# Reading a nanobody interface, one substitution at a time

The target, a winged helix-turn-helix domain-containing protein from Nonomuraea: MGRDKPLYRHIAGEIRERIKAGDLAARQQIPSEVTLVRSYEAARETVRRAIALLRDEGWVYSVPHRGTYVSPEEQWPSTTAGN

The starting nanobody: QVQLQESGGGLVQAGGSLRLSCAASGTTSSILIMGWYRQAPGKERELVAVITLEDNPYYADSVKGRFTISRDNAKNTVYLQMNSLKPEDTAVYYCAVVVPHSSPRNDIDFYWGQGTQVTVSS

Computed backbone of the complex, before any changes:
Amino acid sequence: MGRDKPLYRHIAGEIRERIKAGDLAARQQIPSEVTLVRSYEAARETVRRAIALLRDEGWVYSVPHRGTYVSPEEQWPSTTAGN
Amino acid sequence: QVQLQESGGGLVQAGGSLRLSCAASGTTSSILIMGWYRQAPGKERELVAVITLEDNPYYADSVKGRFTISRDNAKNTVYLQMNSLKPEDTAVYYCAVVVPHSSPRNDIDFYWGQGTQVTVSS
Repeated sequence: MGRDKPLYRHIAGEIRERIKAGDLAARQQIPSEVTLVRSYEAARETVRRAIALLRDEGWVYSVPHRGTYVSPEEQWPSTTAGN
Repeated sequence: QVQLQESGGGLVQAGGSLRLSCAASGTTSSILIMGWYRQAPGKERELVAVITLEDNPYYADSVKGRFTISRDNAKNTVYLQMNSLKPEDTAVYYCAVVVPHSSPRNDIDFYWGQGTQVTVSS
């Protein structure tokens, strides 16, 4: 982790890059919160905050009591000019 | 606007069966997730079953083997076949759908139905 970025932004960034690379395909379920907590050794709220960021950006959508899925590719954020 | 039309609820004796239906209208987008949630008096709303556009179902443990979810994408309709019903299945059942929008924002919206009562008597 870079010292300039909160952990949740690092987690979101890694998931975002996995989506762009095709490691997490469109409409595929991402790893569970429990899995992400364990993988990143992060607090549950940190993982939830990372997922919320990805959702606000349009990379994922959540289904109550089921989990979080990669958005359809046509819904992914534009790569032009925007951060 | 997405509109959901639920049907098929009612009163049934334990061991009986019901079939719920929910038709979605008001969208030309492919519906990503269709499903059913339920809420019993005094309890939180809980997932019963969901099914993806690819026909991949998921069931809550409490209903596995008794309930079957299916969808008809030509009619934008989701079904829940409920067999071997128990008094514990008594609840208001809500249709739910996840719909993408092609607006300038990449929004994906979650919609609830109004609910249909299922009552299972012993």

The site comprised the target's strand residues Tyr61, Val63, Arg66 and Tyr69, its helical Glu74 and Gln75, and its loop residues Arg27, Pro64, His65, Ser71, Pro72 and Trp76. The nanobody met it with all three CDR loops and part of the framework. Numbering is sequential along each chain, with no antibody scheme applied.

Every structure and outcome here was computed rather than measured. Each trial altered the best design so far, called the template, and was compared with it.

## Trial 1: F110Y

With F110Y, the binder was predicted to bind less readily. Phe110, in CDR3, had rested against the target's Pro64. Tyrosine kept that contact and reached the target's Val63, but the binder's Ile108 lost the target's Ser71. The added hydroxyl may have been unwelcome beside these nonpolar side chains.

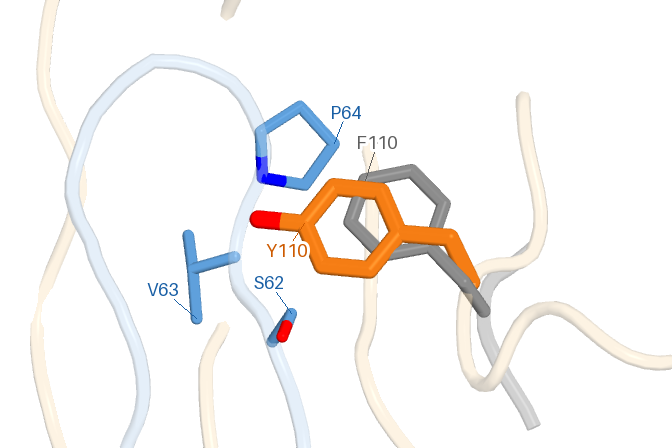
F110Y beside the target's Ser62, Val63 and Pro64, with the old side chain gray, the new one orange and target residues blue. The close-ups each come from a single predicted structure, whose polar contacts are dashed; the discussion ignores those that don't recur across predictions.

## Trial 2: V50S

In a word, the prediction for V50S was worse, and by a wide margin. Val50, in CDR2, had leaned on the target's Arg66, and the serine variant could not be placed reliably. Arginine has a hydrocarbon stem beneath its charged tip, which valine probably covered better than a small, polar serine could.

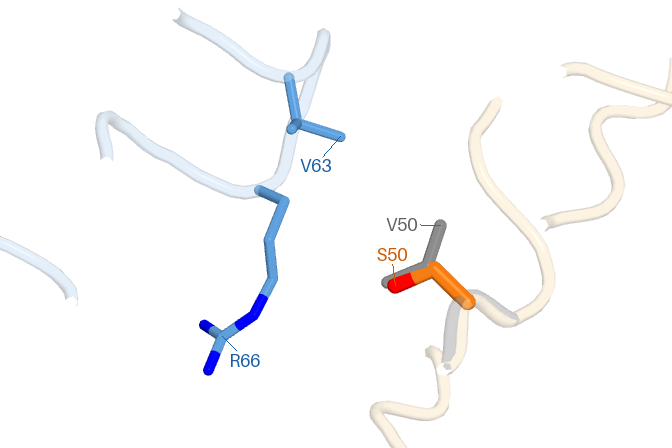
V50S, laid onto the template's pose, near the target's Val63 and Arg66.

## Trial 3: F110Q

The model suggested that F110Q left affinity far lower than before. With glutamine replacing the ring that met the target's Pro64, no dependable binding arrangement emerged. Proline's side chain offers an amide no hydrogen-bonding partner, so this again pointed to a need for nonpolar contact.

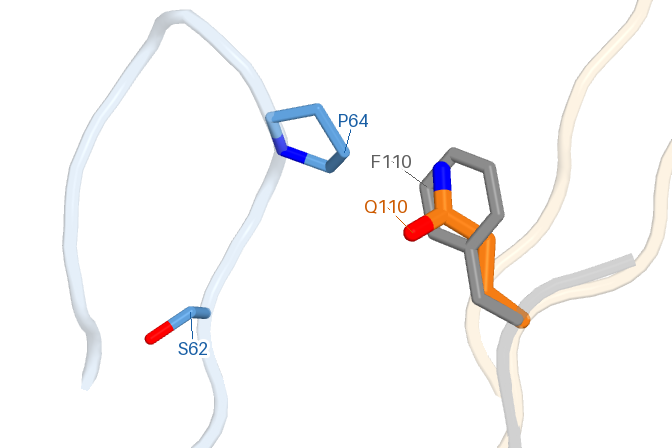
F110Q, laid onto the template's pose, near the target's Ser62 and Pro64.

## Trial 4: I108Q

Compared with the template, I108Q showed a large loss of predicted affinity. Ile108, in CDR3, had touched the target's Tyr61, Ser71 and Gln75, whereas glutamine held no lasting contact. The binder's Val50 also parted from the target's Arg66. A compact hydrophobic side chain apparently anchored the loop as a flexible, polar one could not.

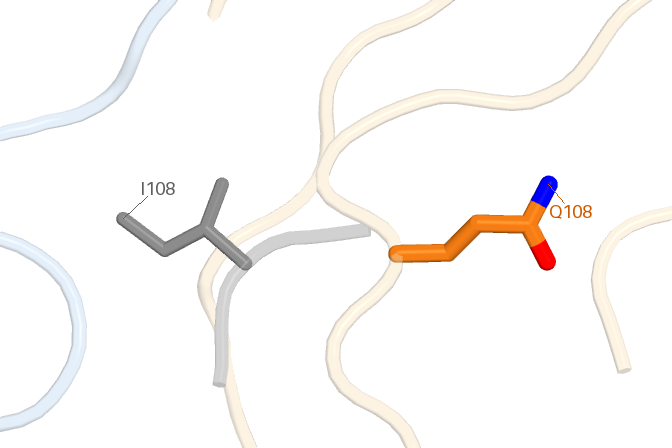
I108Q, with the old binder laid onto the new pose and no target residue close enough to draw.

## Trial 5: I33T

The I33T variant's computed affinity was much lower than the template's. Ile33, in CDR1, had lain against the target's Val63, and the variant's placement was uncertain. Threonine keeps isoleucine's branching but is shorter and carries a hydroxyl, probably a poor match for valine's methyl groups.

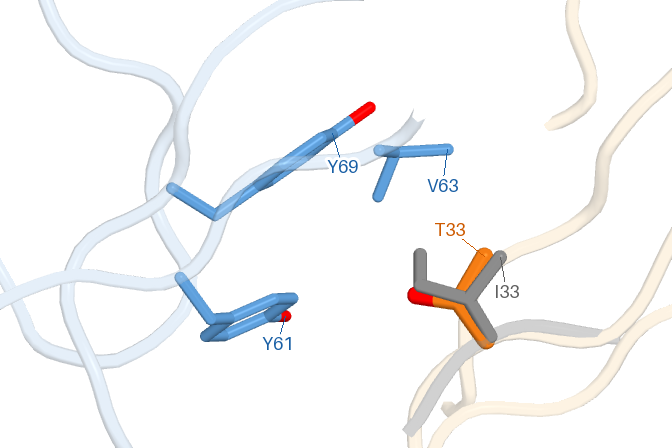
I33T, laid onto the template's pose, near the target's Tyr61, Val63 and Tyr69.

## Trial 6: Y58N

Carrying Y58N, the binder was expected to bind far less readily. Tyr58, in CDR2, had lain against the target's Arg66, and asparagine kept the contact while adding a hydrogen bond. The binder's Ile33 and Tyr37 even gained the target's Tyr69 and His65, respectively. These gains did not explain the result, but an aromatic face against arginine may have been worth more than all of them.

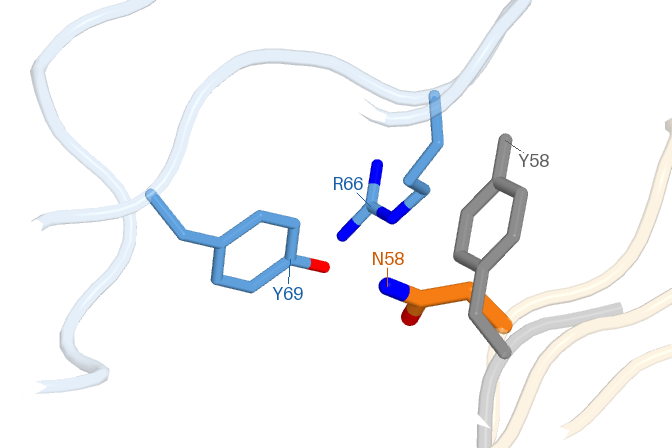
Y58N beside the target's Arg66 and Tyr69.

## Trial 7: Y58V

The one-word forecast for Y58V was worse. Valine still touched the target's Arg66, and the binder's Tyr37 gained the target's His65, but the binder's Val50 lost its hold on Arg66. Valine cost less than asparagine, suggesting that nonpolar surface helped here without replacing a ring.

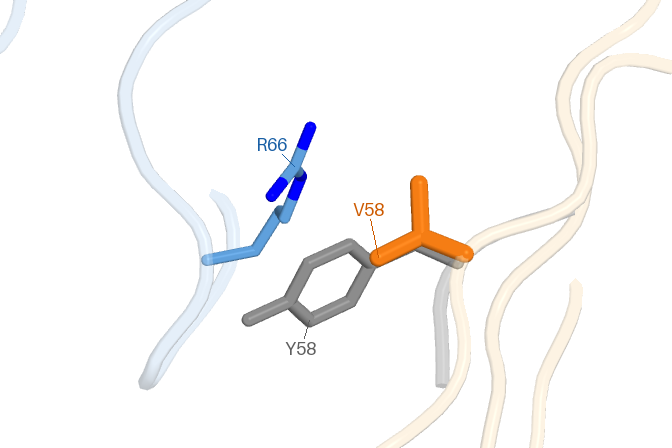
Y58V beside the target's Arg66.

## Trial 8: L32I

According to the model, L32I left affinity far below the template's. Leu32, in CDR1, had met the target's Tyr61 and Pro72, but its isomer gave no trustworthy pose. Isoleucine branches closer to the backbone, so shape probably mattered here as well as hydrophobicity.

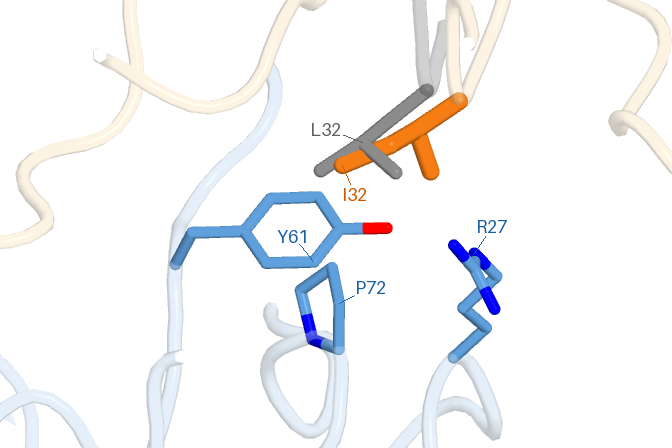
L32I near the target's Arg27, Tyr61 and Pro72.

## Trial 9: I108V

Against the template, I108V showed a loss of predicted affinity. Valine kept the target's Tyr61 but no longer reached Ser71 or Gln75. The binder's Pro100 also lost Gln75, although its Asp107 gained a backbone hydrogen bond there and its Ile33 reached Tyr61. One carbon shorter than isoleucine, valine seemed to do only part of the job.

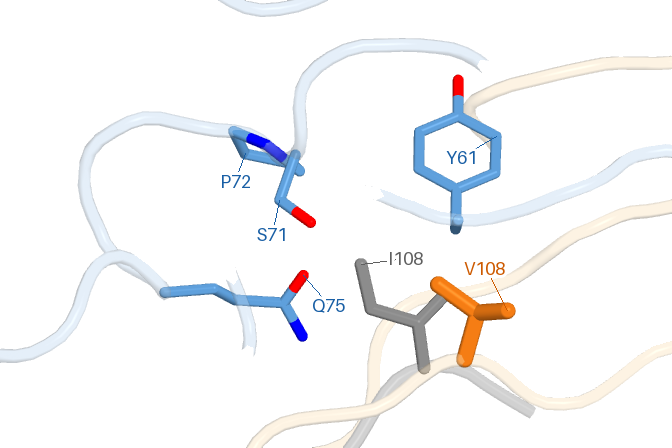
I108V beside the target's Tyr61, Ser71, Pro72 and Gln75.

## Trial 10: F110L

The F110L variant's modelled affinity was higher than the template's. Leucine preserved the contact with the target's Pro64, and the binder's Ile33 additionally reached the target's Tyr69. Nonpolar unlike glutamine, and smaller than phenylalanine or tyrosine, leucine may have let the surfaces settle together more closely. This variant became the template.

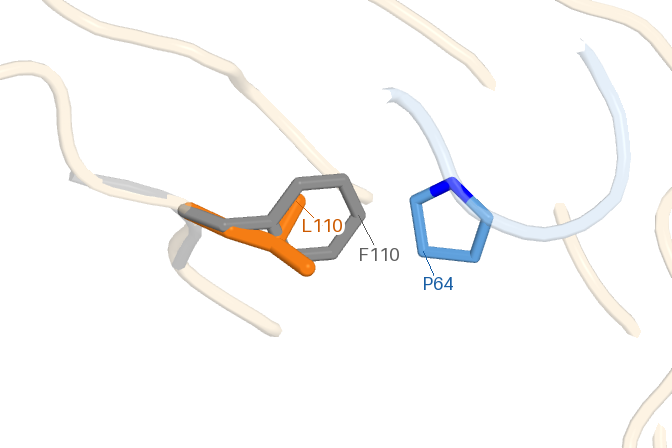
F110L beside the target's Pro64.

## Trial 11: D107H

With D107H, the binder was predicted to bind more readily. Asp107, in CDR3, had only grazed the target's Gln75, while His107 formed a backbone hydrogen bond to it. Because that bond used the main chain, histidine's benefit was probably indirect, perhaps through loop shape or removal of a negative charge. The template now carried F110L + D107H.

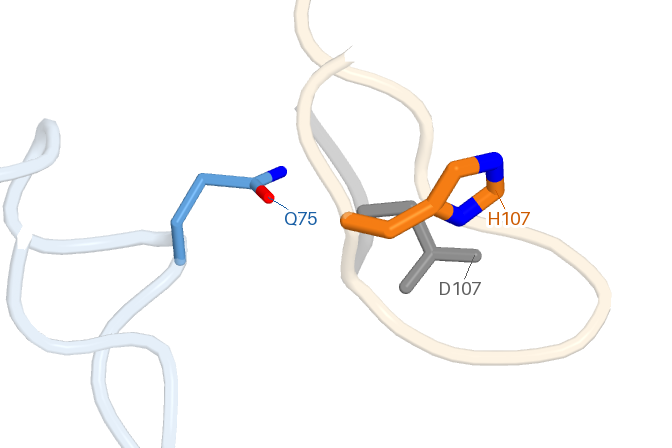
D107H beside the target's Gln75.

## Trial 12: I108G

Summed up briefly, the prediction for I108G was much worse. Glycine gave up isoleucine's contacts with the target's Tyr61 and Gln75, and the pose shifted. The binder's Asn106 lost both Gln75 and its hydrogen bond to the target's Glu74 backbone, and His107 lost its bond to Gln75. Ile108 thus appeared to hold its CDR3 neighbours in place.

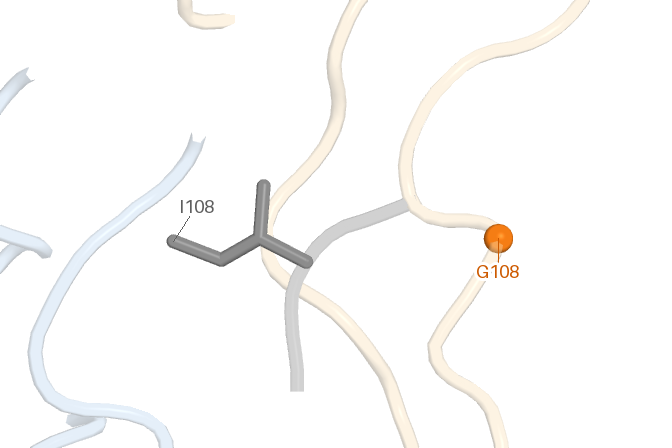
I108G, with the old binder laid onto the new pose and no target residue close enough to draw.

## Trial 13: L32R

The model put affinity far lower after L32R. In this template, Leu32 touched the target's Arg27, Tyr61 and Pro72, but the arginine variant found no convincing placement. A long, positively charged side chain probably fitted poorly, and may have been repelled by Arg27.

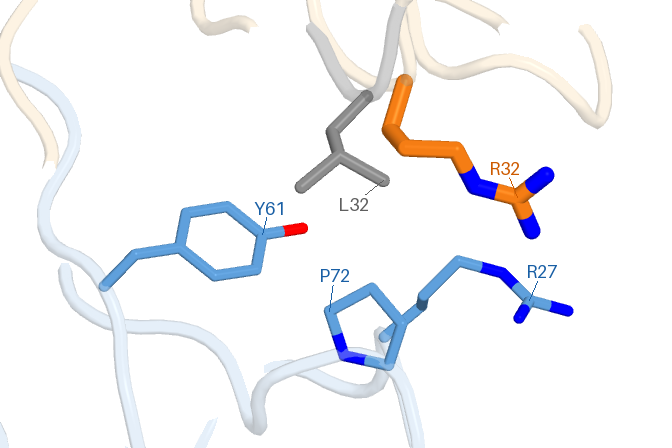
L32R, laid onto the template's pose, near the target's Arg27, Tyr61 and Pro72.

## Trial 14: Y58F

Relative to the template, Y58F showed essentially no change in predicted affinity. Phenylalanine lay against the target's Arg66 as tyrosine had. Together with the asparagine and valine results, this suggested that the ring mattered and the hydroxyl was dispensable. The template kept tyrosine.

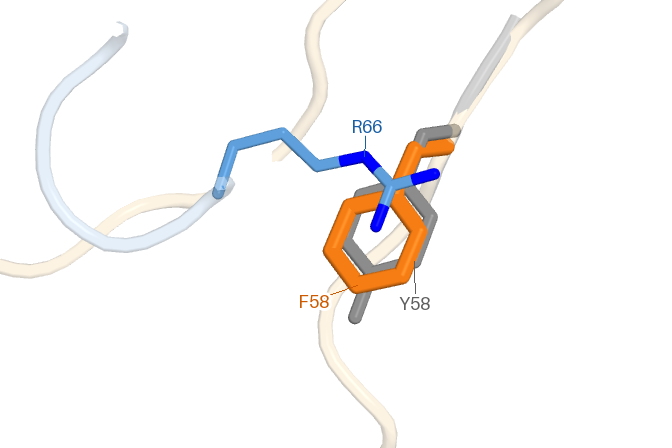
Y58F beside the target's Arg66.

## Trial 15: P104F

The P104F variant's computed affinity was lower than the template's. Pro104, in CDR3, had made no persistent contact, and phenylalanine merely brushed the target's Gln75. The binder's Pro100 and His101 both lost Gln75, while its Asn106 lost the bond to the target's Glu74 backbone and touched the target's Glu57. Proline's rigidity may have been shaping the loop for its neighbours.

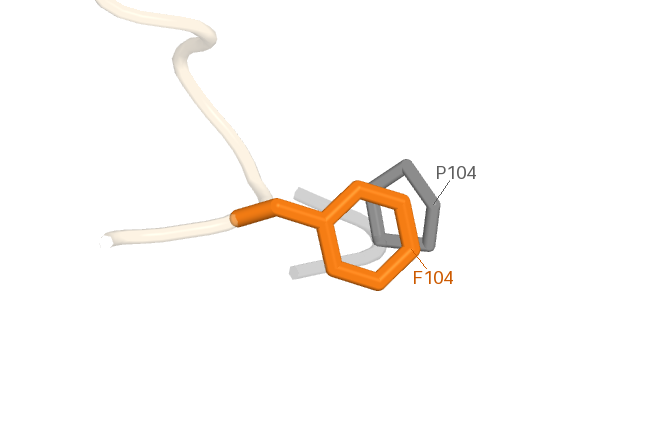
P104F, with the old binder laid onto the new pose and no target residue close enough to draw.

## Trial 16: I33T

Given I33T on the updated template, the binder was predicted to bind less readily. Ile33 had touched the target's Val63 and Tyr69. The variant adopted a different pose, with threonine against the target's Glu14 and Tyr40 and hydrogen-bonded to Glu14. These contacts lay outside the original site, suggesting that isoleucine helped keep the nanobody there.

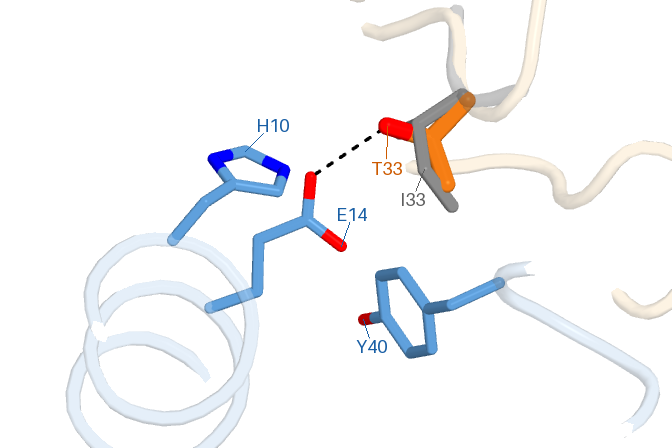
I33T, with the old binder laid onto the new pose, near the target's His10, Glu14 and Tyr40.

## Trial 17: L32I

For L32I on the updated template, the computed verdict was much worse. Isoleucine retained the target's Tyr61 and Pro72 but missed Arg27, which leucine had reached. That alone hardly explained so large a drop, though the result echoed the earlier preference for leucine's shape.

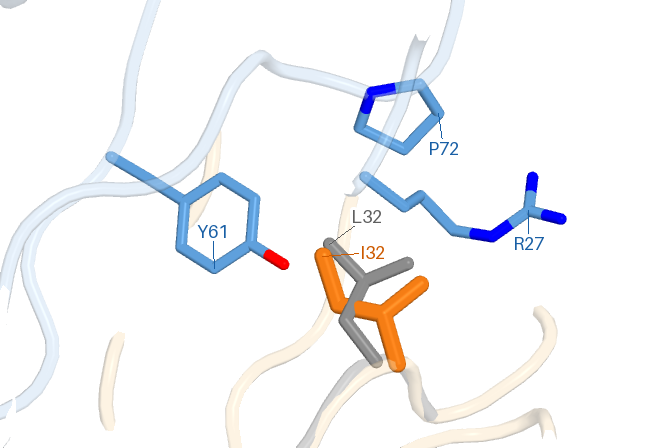
L32I beside the target's Arg27, Tyr61 and Pro72.

## Trial 18: P100N

The model suggested that P100N left affinity about where it was. Pro100, in CDR3, had rested on the target's Gln75. Asparagine touched the target's Pro72 and hydrogen-bonded to Glu74 and Gln75. The new bonds may only have offset the cost of shedding water and losing proline's rigidity. The template kept proline.

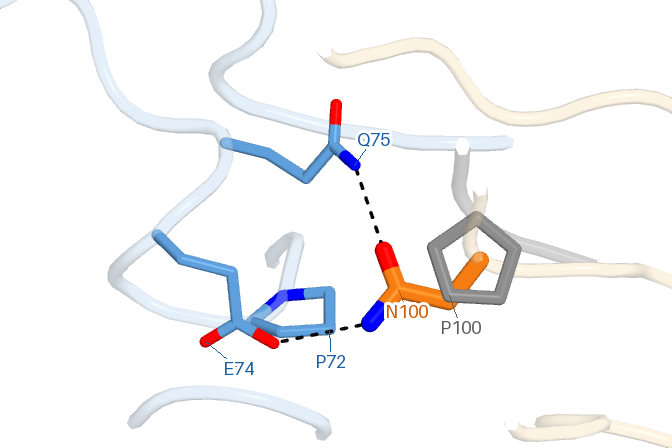
P100N beside the target's Pro72, Glu74 and Gln75.

## The resulting design

The best design carried F110L + D107H and was predicted to bind better than the starting nanobody, with a confidently modelled interface.

Its sequence: QVQLQESGGGLVQAGGSLRLSCAASGTTSSILIMGWYRQAPGKERELVAVITLEDNPYYADSVKGRFTISRDNAKNTVYLQMNSLKPEDTAVYYCAVVVPHSSPRNHIDLYWGQGTQVTVSS

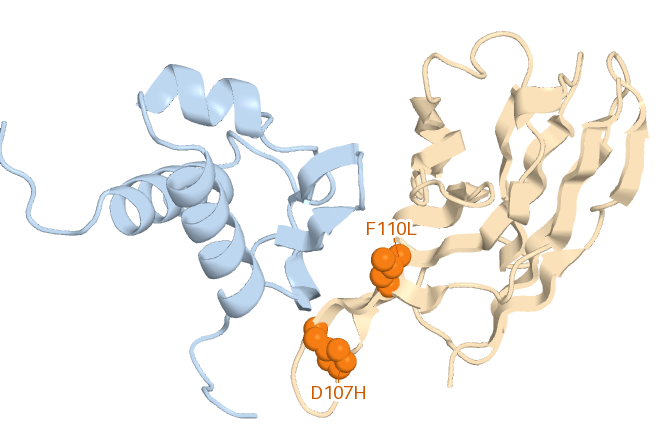
The whole final complex, with the target pale blue, the binder pale orange and the side chains changed by F110L + D107H as orange spheres.

## What this target wants

The predictions favored well-fitted nonpolar side chains at the binder's main contacts. Leu32 suited the target's Arg27, Tyr61 and Pro72, and Ile33 suited its Val63 and Tyr69. Ile108 spanned the target's Tyr61 and Gln75, while leucine was the best residue tried at binder position 110, against Pro64. The target's Arg66 was best served by Val50 and an aromatic ring at position 58, either tyrosine or phenylalanine.

Around the target's Glu74 and Gln75, the predictions favored a CDR3 that preserved the hydrogen bonds from His101, Asn106 and His107, with proline kept at 104. Binder position 100 accepted proline or asparagine. The binder's Tyr37, Leu47, Glu54 and Val98 also made contacts, including Glu54's salt bridge to the target's Arg27, but were never varied.

The predictions disfavored swapping the nonpolar contacts for polar or charged residues, shrinking Ile108, moving Leu32's branch point and removing the ring at 58. Extra hydrogen bonds alone did not ensure higher predicted affinity.